# Antibody Fv mutants against small, acid-soluble spore protein I

The target is small, acid-soluble spore protein I from Paenibacillaceae.

Target sequence: MNTIDLRQAIITRVKDKSNEELTDIIQDSIGSDERALPGLGVLFEMIWQDSSASDQSRMVNSLHQHLHTDSGAPESGLGHS

Starting Fv, with heavy (HC) and light (LC) chains each numbered sequentially: VH: QVQLQQSGGGLVQPGGSMKIFCAASGFPRKLPNMDWVRQSPEKGLEWVAEIFNYLGENETYYAESVKGRFTITRDDSKSRMSLQMNSLRAEDTGIYYCSGSKFNNSYWGQGTTVTVSS VL: DIQLTQTPLSLPVSLGDQASISCRSSQSINPFVIGSGLHWYLQKPGQSPKLLIYKFSNRASGVPDRFSGSGSGTDFTLKISSVEAEDLGVYFCSQTQGLPTFGGGTKLEIK

Computed backbone of the complex, before any changes:
């Protein structure tokens, strides 16, 4: 019986998607059922592995800022900050 | 504001078929995870089916009591979910609710009655 | 399938009373299983169910502080600290560890 490789199964599901389709997939996964979280995790892992140290630092800074600035301050709209 | 509006339903004979619909408004892009839940005096609330978009493809799940007879589908271009019900039985009688969830918010349609009777 | 048993079936109260509703599951509900949870809904007469509590103790958006959920393992409780007229109706517990199931309901009604 073959063992299912979750990482490879997720990669296979998205490998032929365009940048627009990958954007849609990520956006549709935000706030979705928890079953979407492993997929987001594998996508983030691939992005991280292909990112420069500078880009990685920016991603971590953004995460840290999100974790420390969102209490009670609603944000809305597209990219206007 | 998210709203779920249901349509279809009514009276059908045993062995017959019926399709019911759930139209969503207020979701900016695509439907969230969507479910059908039915309610009857005999069985109370009973989960029926789920459709869930996972990494660009729809996954469907069914209660054992309806598997092979019911088909859940969605059409994101119309913001609509459907339940095709075939080989209907008296025990399928009830009020059918569509339900969706996003960011731990829960949205329910108003319910539609399906009556399976001779 | 995980069965949920609610008690009591009917709970008569006066406005301002504290109310307590029990839900017992046939199997332990493990909070570390992805998607798992024990949830509470209110259905008012003629309306569809409305989510009150998700994943054991989290209040849904817009749900007043007088509602609280607690419990673990197989025993869960919904409490209403001071019942108001808008709280009357039927309360259901629900689980999502396995295929979703619902309790039989508890009717909260005026004495």

All structures and binding outcomes here are computed predictions, not measurements.

## HC CDR1 and the helix around target Asp28

The first mutant is HC P32S, at a proline with no steady hold on the target. The P32S variant is predicted to bind better than the starting design. The pose shifts, and HC Ser32 hydrogen-bonds to the backbone of target Asp28. Proline has no hydrogen bond donor, so supplying one probably helps, though a freer loop may also contribute. P32S is carried forward.

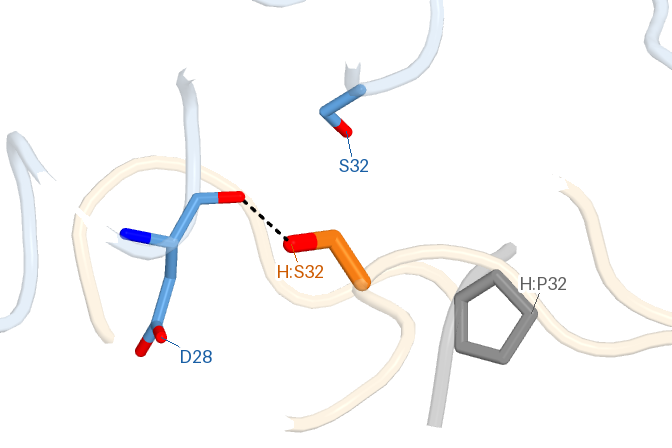
HC P32S beside target Asp28 and Ser32, with the old side chain in gray, the new one in orange and target residues in blue. The close-ups each come from a single predicted structure, whose polar contacts are dashed; some don't hold up in repeat predictions, and the text doesn't count them.

HC K30H replaces a lysine that lies against target Asp28 and forms a salt bridge with it. What K30H does, in the model, is reduce binding. Histidine still touches Asp28, but the salt bridge is gone, the pose moves, and HC Lys102 loses its hydrogen bond to the Asp28 backbone. A mostly neutral ring is likely a poor substitute for a positive charge here. Lys30 stays.

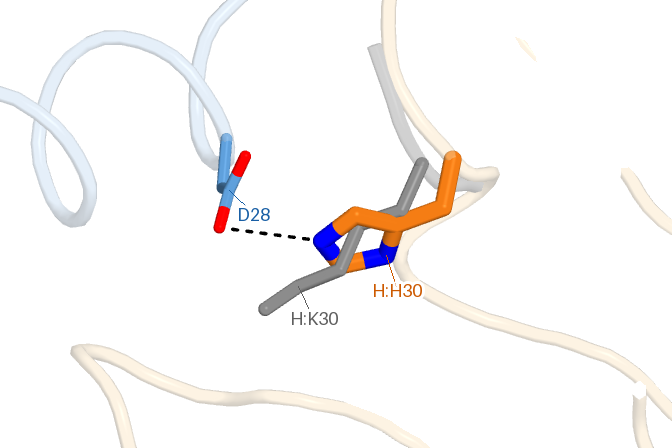
HC K30H with target Asp28.

HC R29A truncates an arginine that forms salt bridges with target Asp24 and Asp28, and both leans on and hydrogen-bonds to Gln27. The R29A variant is expected to bind far less tightly than the best design so far. Alanine makes no lasting contact. This acidic helix face seems to need the reach and charge of arginine, which is kept.

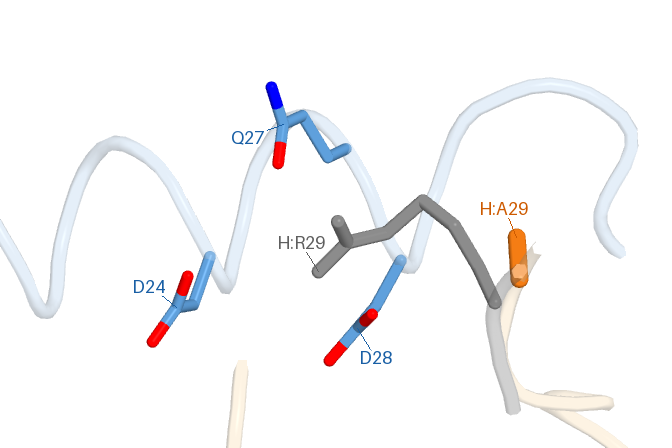
HC R29A with target Asp24, Gln27 and Asp28.

## LC CDR2, HC CDR3 and target Glu34

LC K55Y changes the lysine that forms a salt bridge with target Glu34. Model output for K55Y: greatly impaired binding. Tyrosine rests against Glu34 but cannot balance its charge, which suggests that the ion pair matters more than simple contact. The lysine is retained.

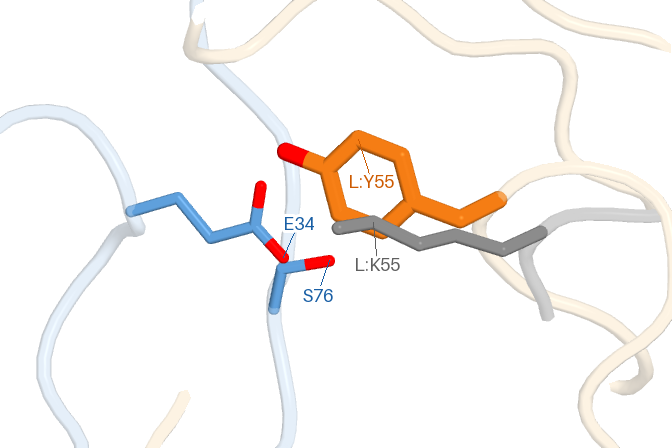
LC K55Y with target Glu34 and Ser76.

HC S101P alters a CDR3 serine that has no regular contact with the target. S101P is worth a look, because it is predicted to impair binding even though proline makes no contact either. The pose changes: HC Ser32 and Lys102 lose their hydrogen bonds to the target Asp28 backbone, and HC Tyr54 no longer packs against target Arg13. Lys102 also comes close to the like charge of target Arg35. Proline's restricted backbone may be misplacing its neighbors, and the mutation is dropped.

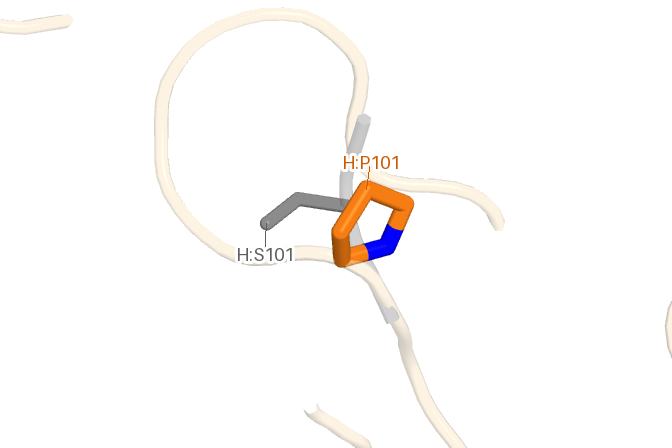
HC S101P, with the old binder laid onto the new pose and no target residue near enough to draw.

HC N104Y puts a large ring in place of an asparagine with no consistent target contact. The N104Y variant binds about as well as the best design so far, according to the prediction. Tyrosine only grazes target Glu34, apparently too lightly to matter, so Asn104 remains.

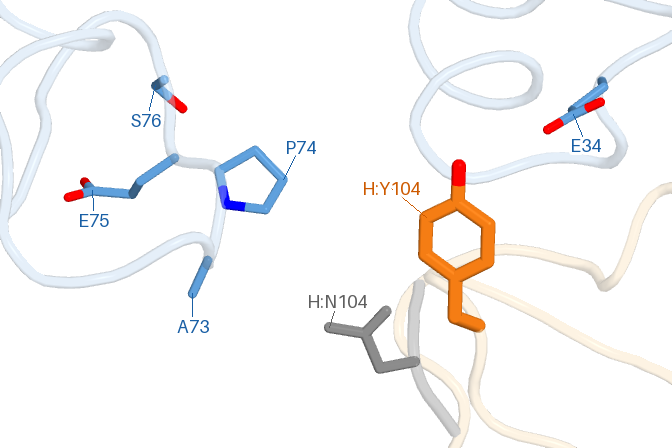
HC N104Y with target Glu34 and the stretch from Ala73 to Ser76.

## HC CDR2, the target helices and neighboring loops

HC G56I adds a branched side chain to a CDR2 glycine that just brushes target Ile25. What G56I does, by the model's account, is sharply reduce binding. Isoleucine packs against target Lys17 and Ile25, while neighboring HC Leu55 loses contact with target Arg13. The added bulk may crowd the loop, or the turn may need a backbone shape that glycine adopts easily. Gly56 is kept.

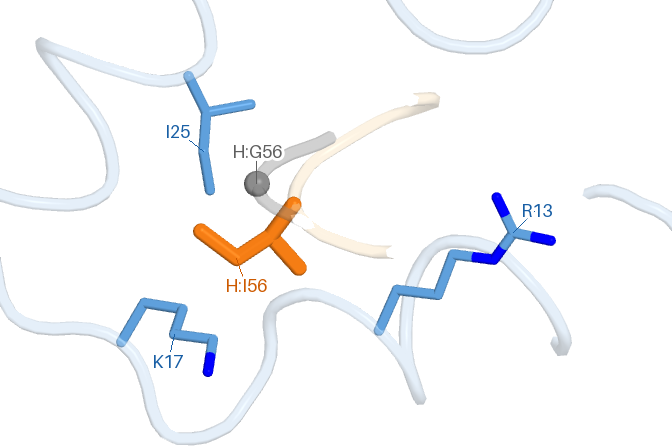
HC G56I with target Arg13, Lys17 and Ile25.

In CDR3, HC N104G removes the side chain of the asparagine that sits free of the target. The N104G variant should, as modelled, bind about as well as the best design so far. The pose shifts, but glycine gains no contact. With both a larger and a smaller residue tolerated, this side chain appears to contribute little. The mutation is not adopted.

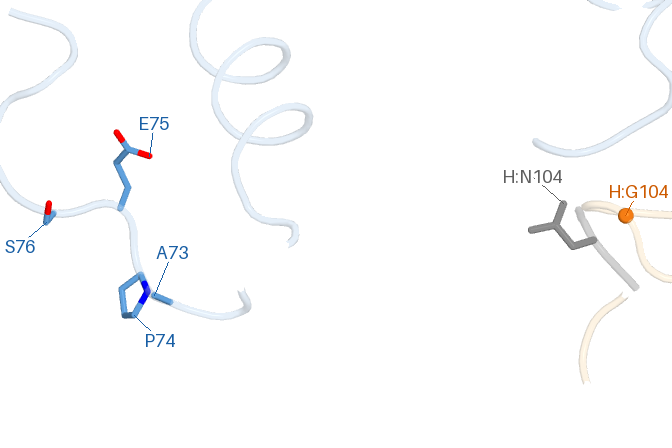
HC N104G with target Ala73, Pro74, Glu75 and Ser76.

HC L55Y enlarges a CDR2 leucine nestled against target Ile10, Arg13, Ile25 and Gly39. Model output for L55Y: essentially unaltered binding. Tyrosine keeps those partners, reaches Ser29, Ala36 and Leu43 too, and hydrogen-bonds to the backbone of Ala36 and Leu40. The richer contacts do not explain the flat result, though the cost of burying a hydroxyl could offset them. Leucine stays in the design.

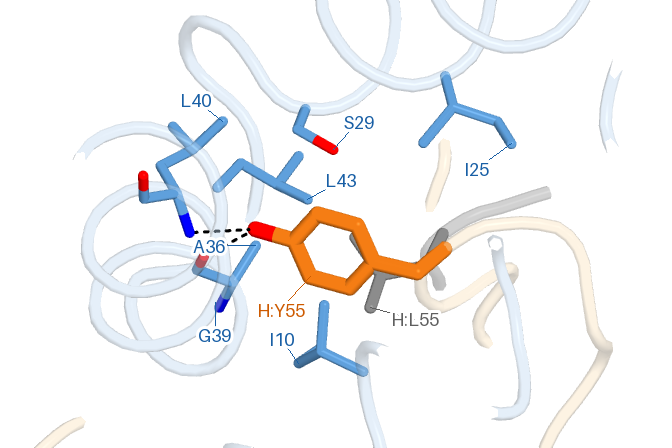
HC L55Y among target Ile10, Ile25, Ser29, Ala36, Gly39, Leu40 and Leu43.

HC N33F changes a CDR1 asparagine in light contact with target Ser32, Asp33 and Arg35. N33F is worth a look, because it impairs predicted binding. Phenylalanine presses on target Asp33, and HC Glu50 is no longer close to that aspartate. Separating like charges would normally help, so the likely cost is a bulky, nonpolar ring against a charged loop. Asn33 is retained.

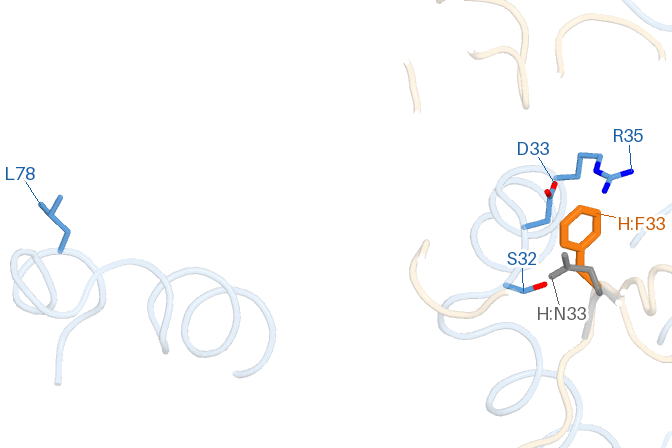
HC N33F with target Ser32, Asp33, Arg35 and Leu78.

HC L55I swaps the leucine touching target Ile10, Arg13, Ile25 and Gly39 for its isomer. The L55I variant is computed to bind better than the best design so far. In a shifted pose, isoleucine sits against target Ile10, Gly39, Leu40 and Leu43. HC Phe52 gains contact with target Ala36, while HC Lys102 gives up its hydrogen bond to the target Asp28 backbone. Isoleucine's shape plausibly fits this hydrophobic patch better. L55I is carried forward alongside P32S.

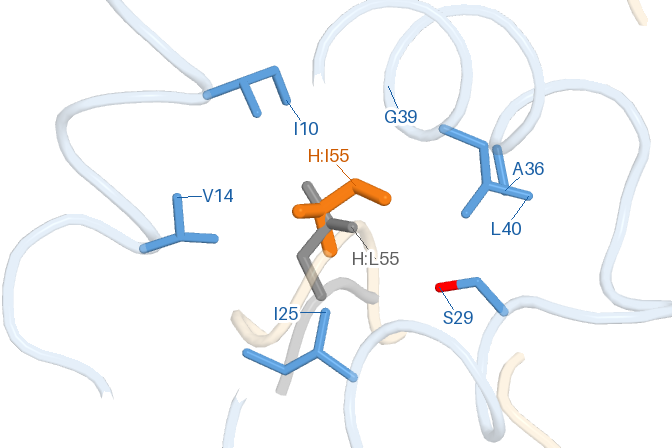
HC L55I among target Ile10, Val14, Ile25, Ser29, Ala36, Gly39 and Leu40.

HC I55T places a smaller, polar residue where isoleucine meets target Ile10, Gly39, Leu40 and Leu43. What I55T does, in the prediction, is reduce binding by a wide margin. Threonine keeps only Ile10 of those partners and hydrogen-bonds to target Arg13. As the pose moves, HC Glu57 loses its salt bridge to Arg13, although HC Lys102 regains its bond to the target Asp28 backbone. Leucine, tyrosine and isoleucine all offer more nonpolar surface, which is probably what this patch needs. Ile55 stays.

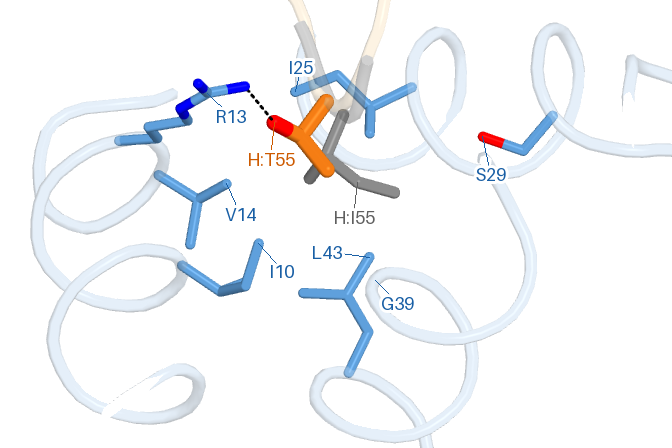
HC I55T among target Ile10, Arg13, Val14, Ile25, Ser29, Gly39 and Leu43.

## LC CDR1, HC CDR3 and the target loop

LC V33I slightly lengthens a CDR1 valine that does not engage the target. The V33I variant is expected to bind about as well as the best design so far. Isoleucine does not engage it either, so the extra carbon presumably has nothing to act on. Valine is kept.

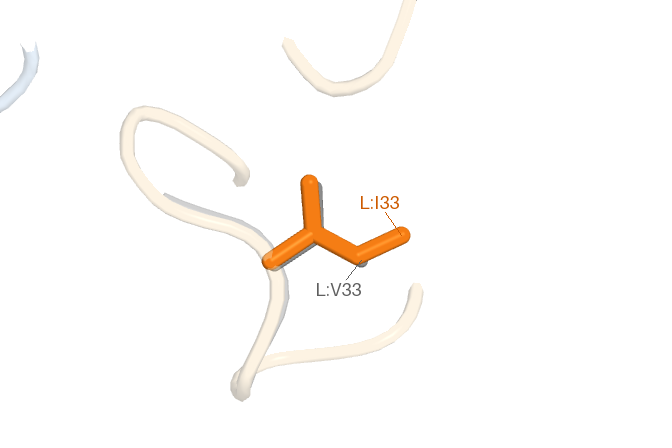
HC-partnering light chain mutation V33I, with no target residue near enough to draw.

HC K102R exchanges a lysine that hydrogen-bonds to the backbone of target Ile30 and lies against Gly31. Model output for K102R: binding about unchanged. Arginine keeps the charge but only skims those two residues, which hints that the lysine's hydrogen bond is dispensable. The design keeps Lys102.

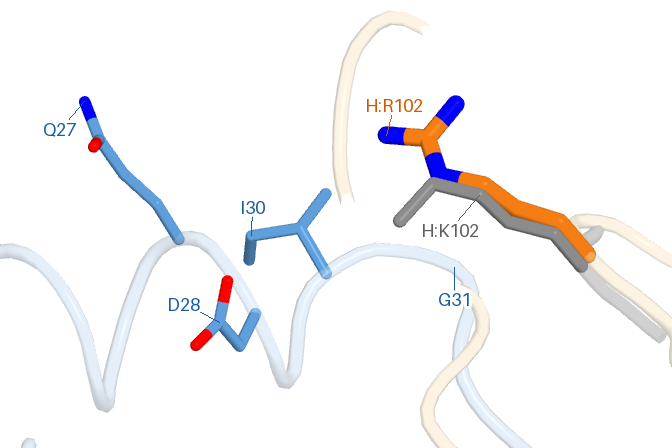
HC K102R with target Gln27, Asp28, Ile30 and Gly31.

## HC CDR1 and target Asp24, Gln27 and Asp28

HC R29S puts a short, polar side chain in place of the arginine that bridges target Asp24 and Asp28 and bonds to Gln27. R29S is worth a look, because it impairs binding in the model. The pose shifts, and serine holds none of those partners. Like alanine, it lacks the charge and length that this site seems to call for. It is not adopted.

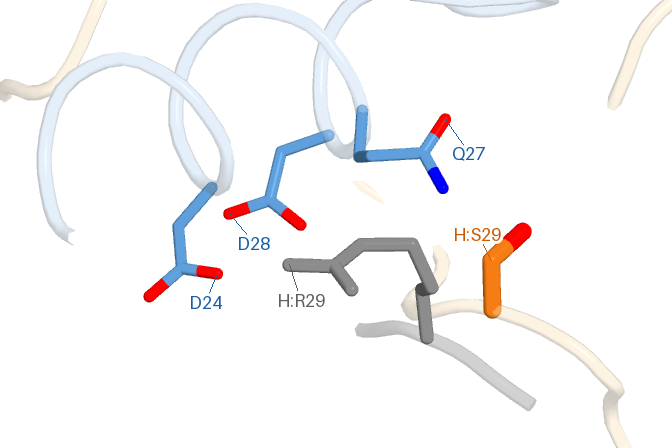
HC R29S with target Asp24, Gln27 and Asp28.

HC R29Y tries an aromatic ring in place of the same arginine, with its links to target Asp24, Gln27 and Asp28. The R29Y variant is predicted to bind far worse. The model cannot place this mutant on the target with confidence, so its contacts are unknown. All three replacements remove the positive charge, which is the likeliest shared cause. Arg29 stays.

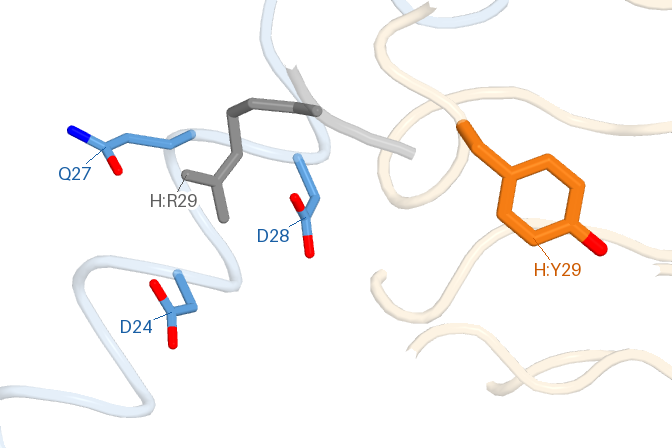
HC R29Y laid onto the earlier design's pose, with target Asp24, Gln27 and Asp28.

## The resulting design

The best design overall is HC P32S+L55I, with LC unchanged. It is predicted to bind far better than the starting design, and its interface is modelled with moderate confidence.

Its sequence: VH: QVQLQQSGGGLVQPGGSMKIFCAASGFPRKLSNMDWVRQSPEKGLEWVAEIFNYIGENETYYAESVKGRFTITRDDSKSRMSLQMNSLRAEDTGIYYCSGSKFNNSYWGQGTTVTVSS VL: DIQLTQTPLSLPVSLGDQASISCRSSQSINPFVIGSGLHWYLQKPGQSPKLLIYKFSNRASGVPDRFSGSGSGTDFTLKISSVEAEDLGVYFCSQTQGLPTFGGGTKLEIK

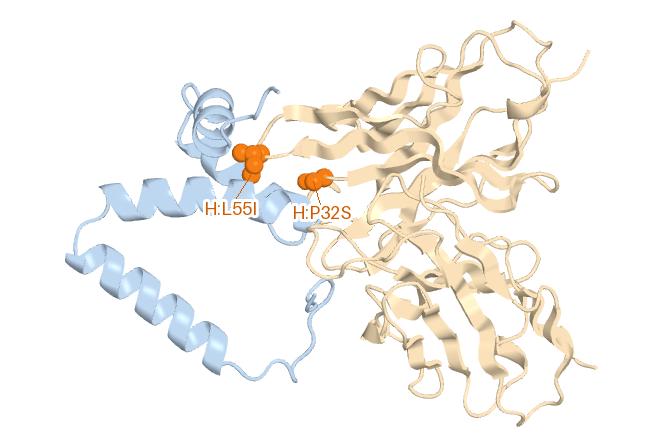
The whole complex, with the target in pale blue, the binder in pale orange and the side chains that differ from the start as orange spheres.

## What this target wants from a binder

The predictions favor positive charges facing the target's acidic residues: HC Arg29 at Asp24 and Asp28, HC Lys30 at Asp28, and LC Lys55 at Glu34. They also favor a small hydrogen bond donor at HC position 32, serine, to meet the target Asp28 backbone. HC position 55 needs ample nonpolar surface, and isoleucine does best of those tried, against target Ile10, Gly39, Leu40 and Leu43.

Other modelled contacts are not tested by mutation. HC Glu57 and Glu59 pair with target Arg13, and HC Glu50 with Arg35. HC Phe52 and Tyr54 flank target Ala36, HC Phe103 covers target Ile30 and Gly31, and LC Ile34 and Gly35 meet target Glu34.

The substitutions tried at HC Lys102, HC Asn104 and LC Val33 make little predicted difference. The predictions argue against neutralizing HC Arg29, HC Lys30 or LC Lys55, and against a small polar residue at HC position 55. They likewise disfavor bulky hydrophobic side chains at HC Asn33 or Gly56, and proline at HC Ser101.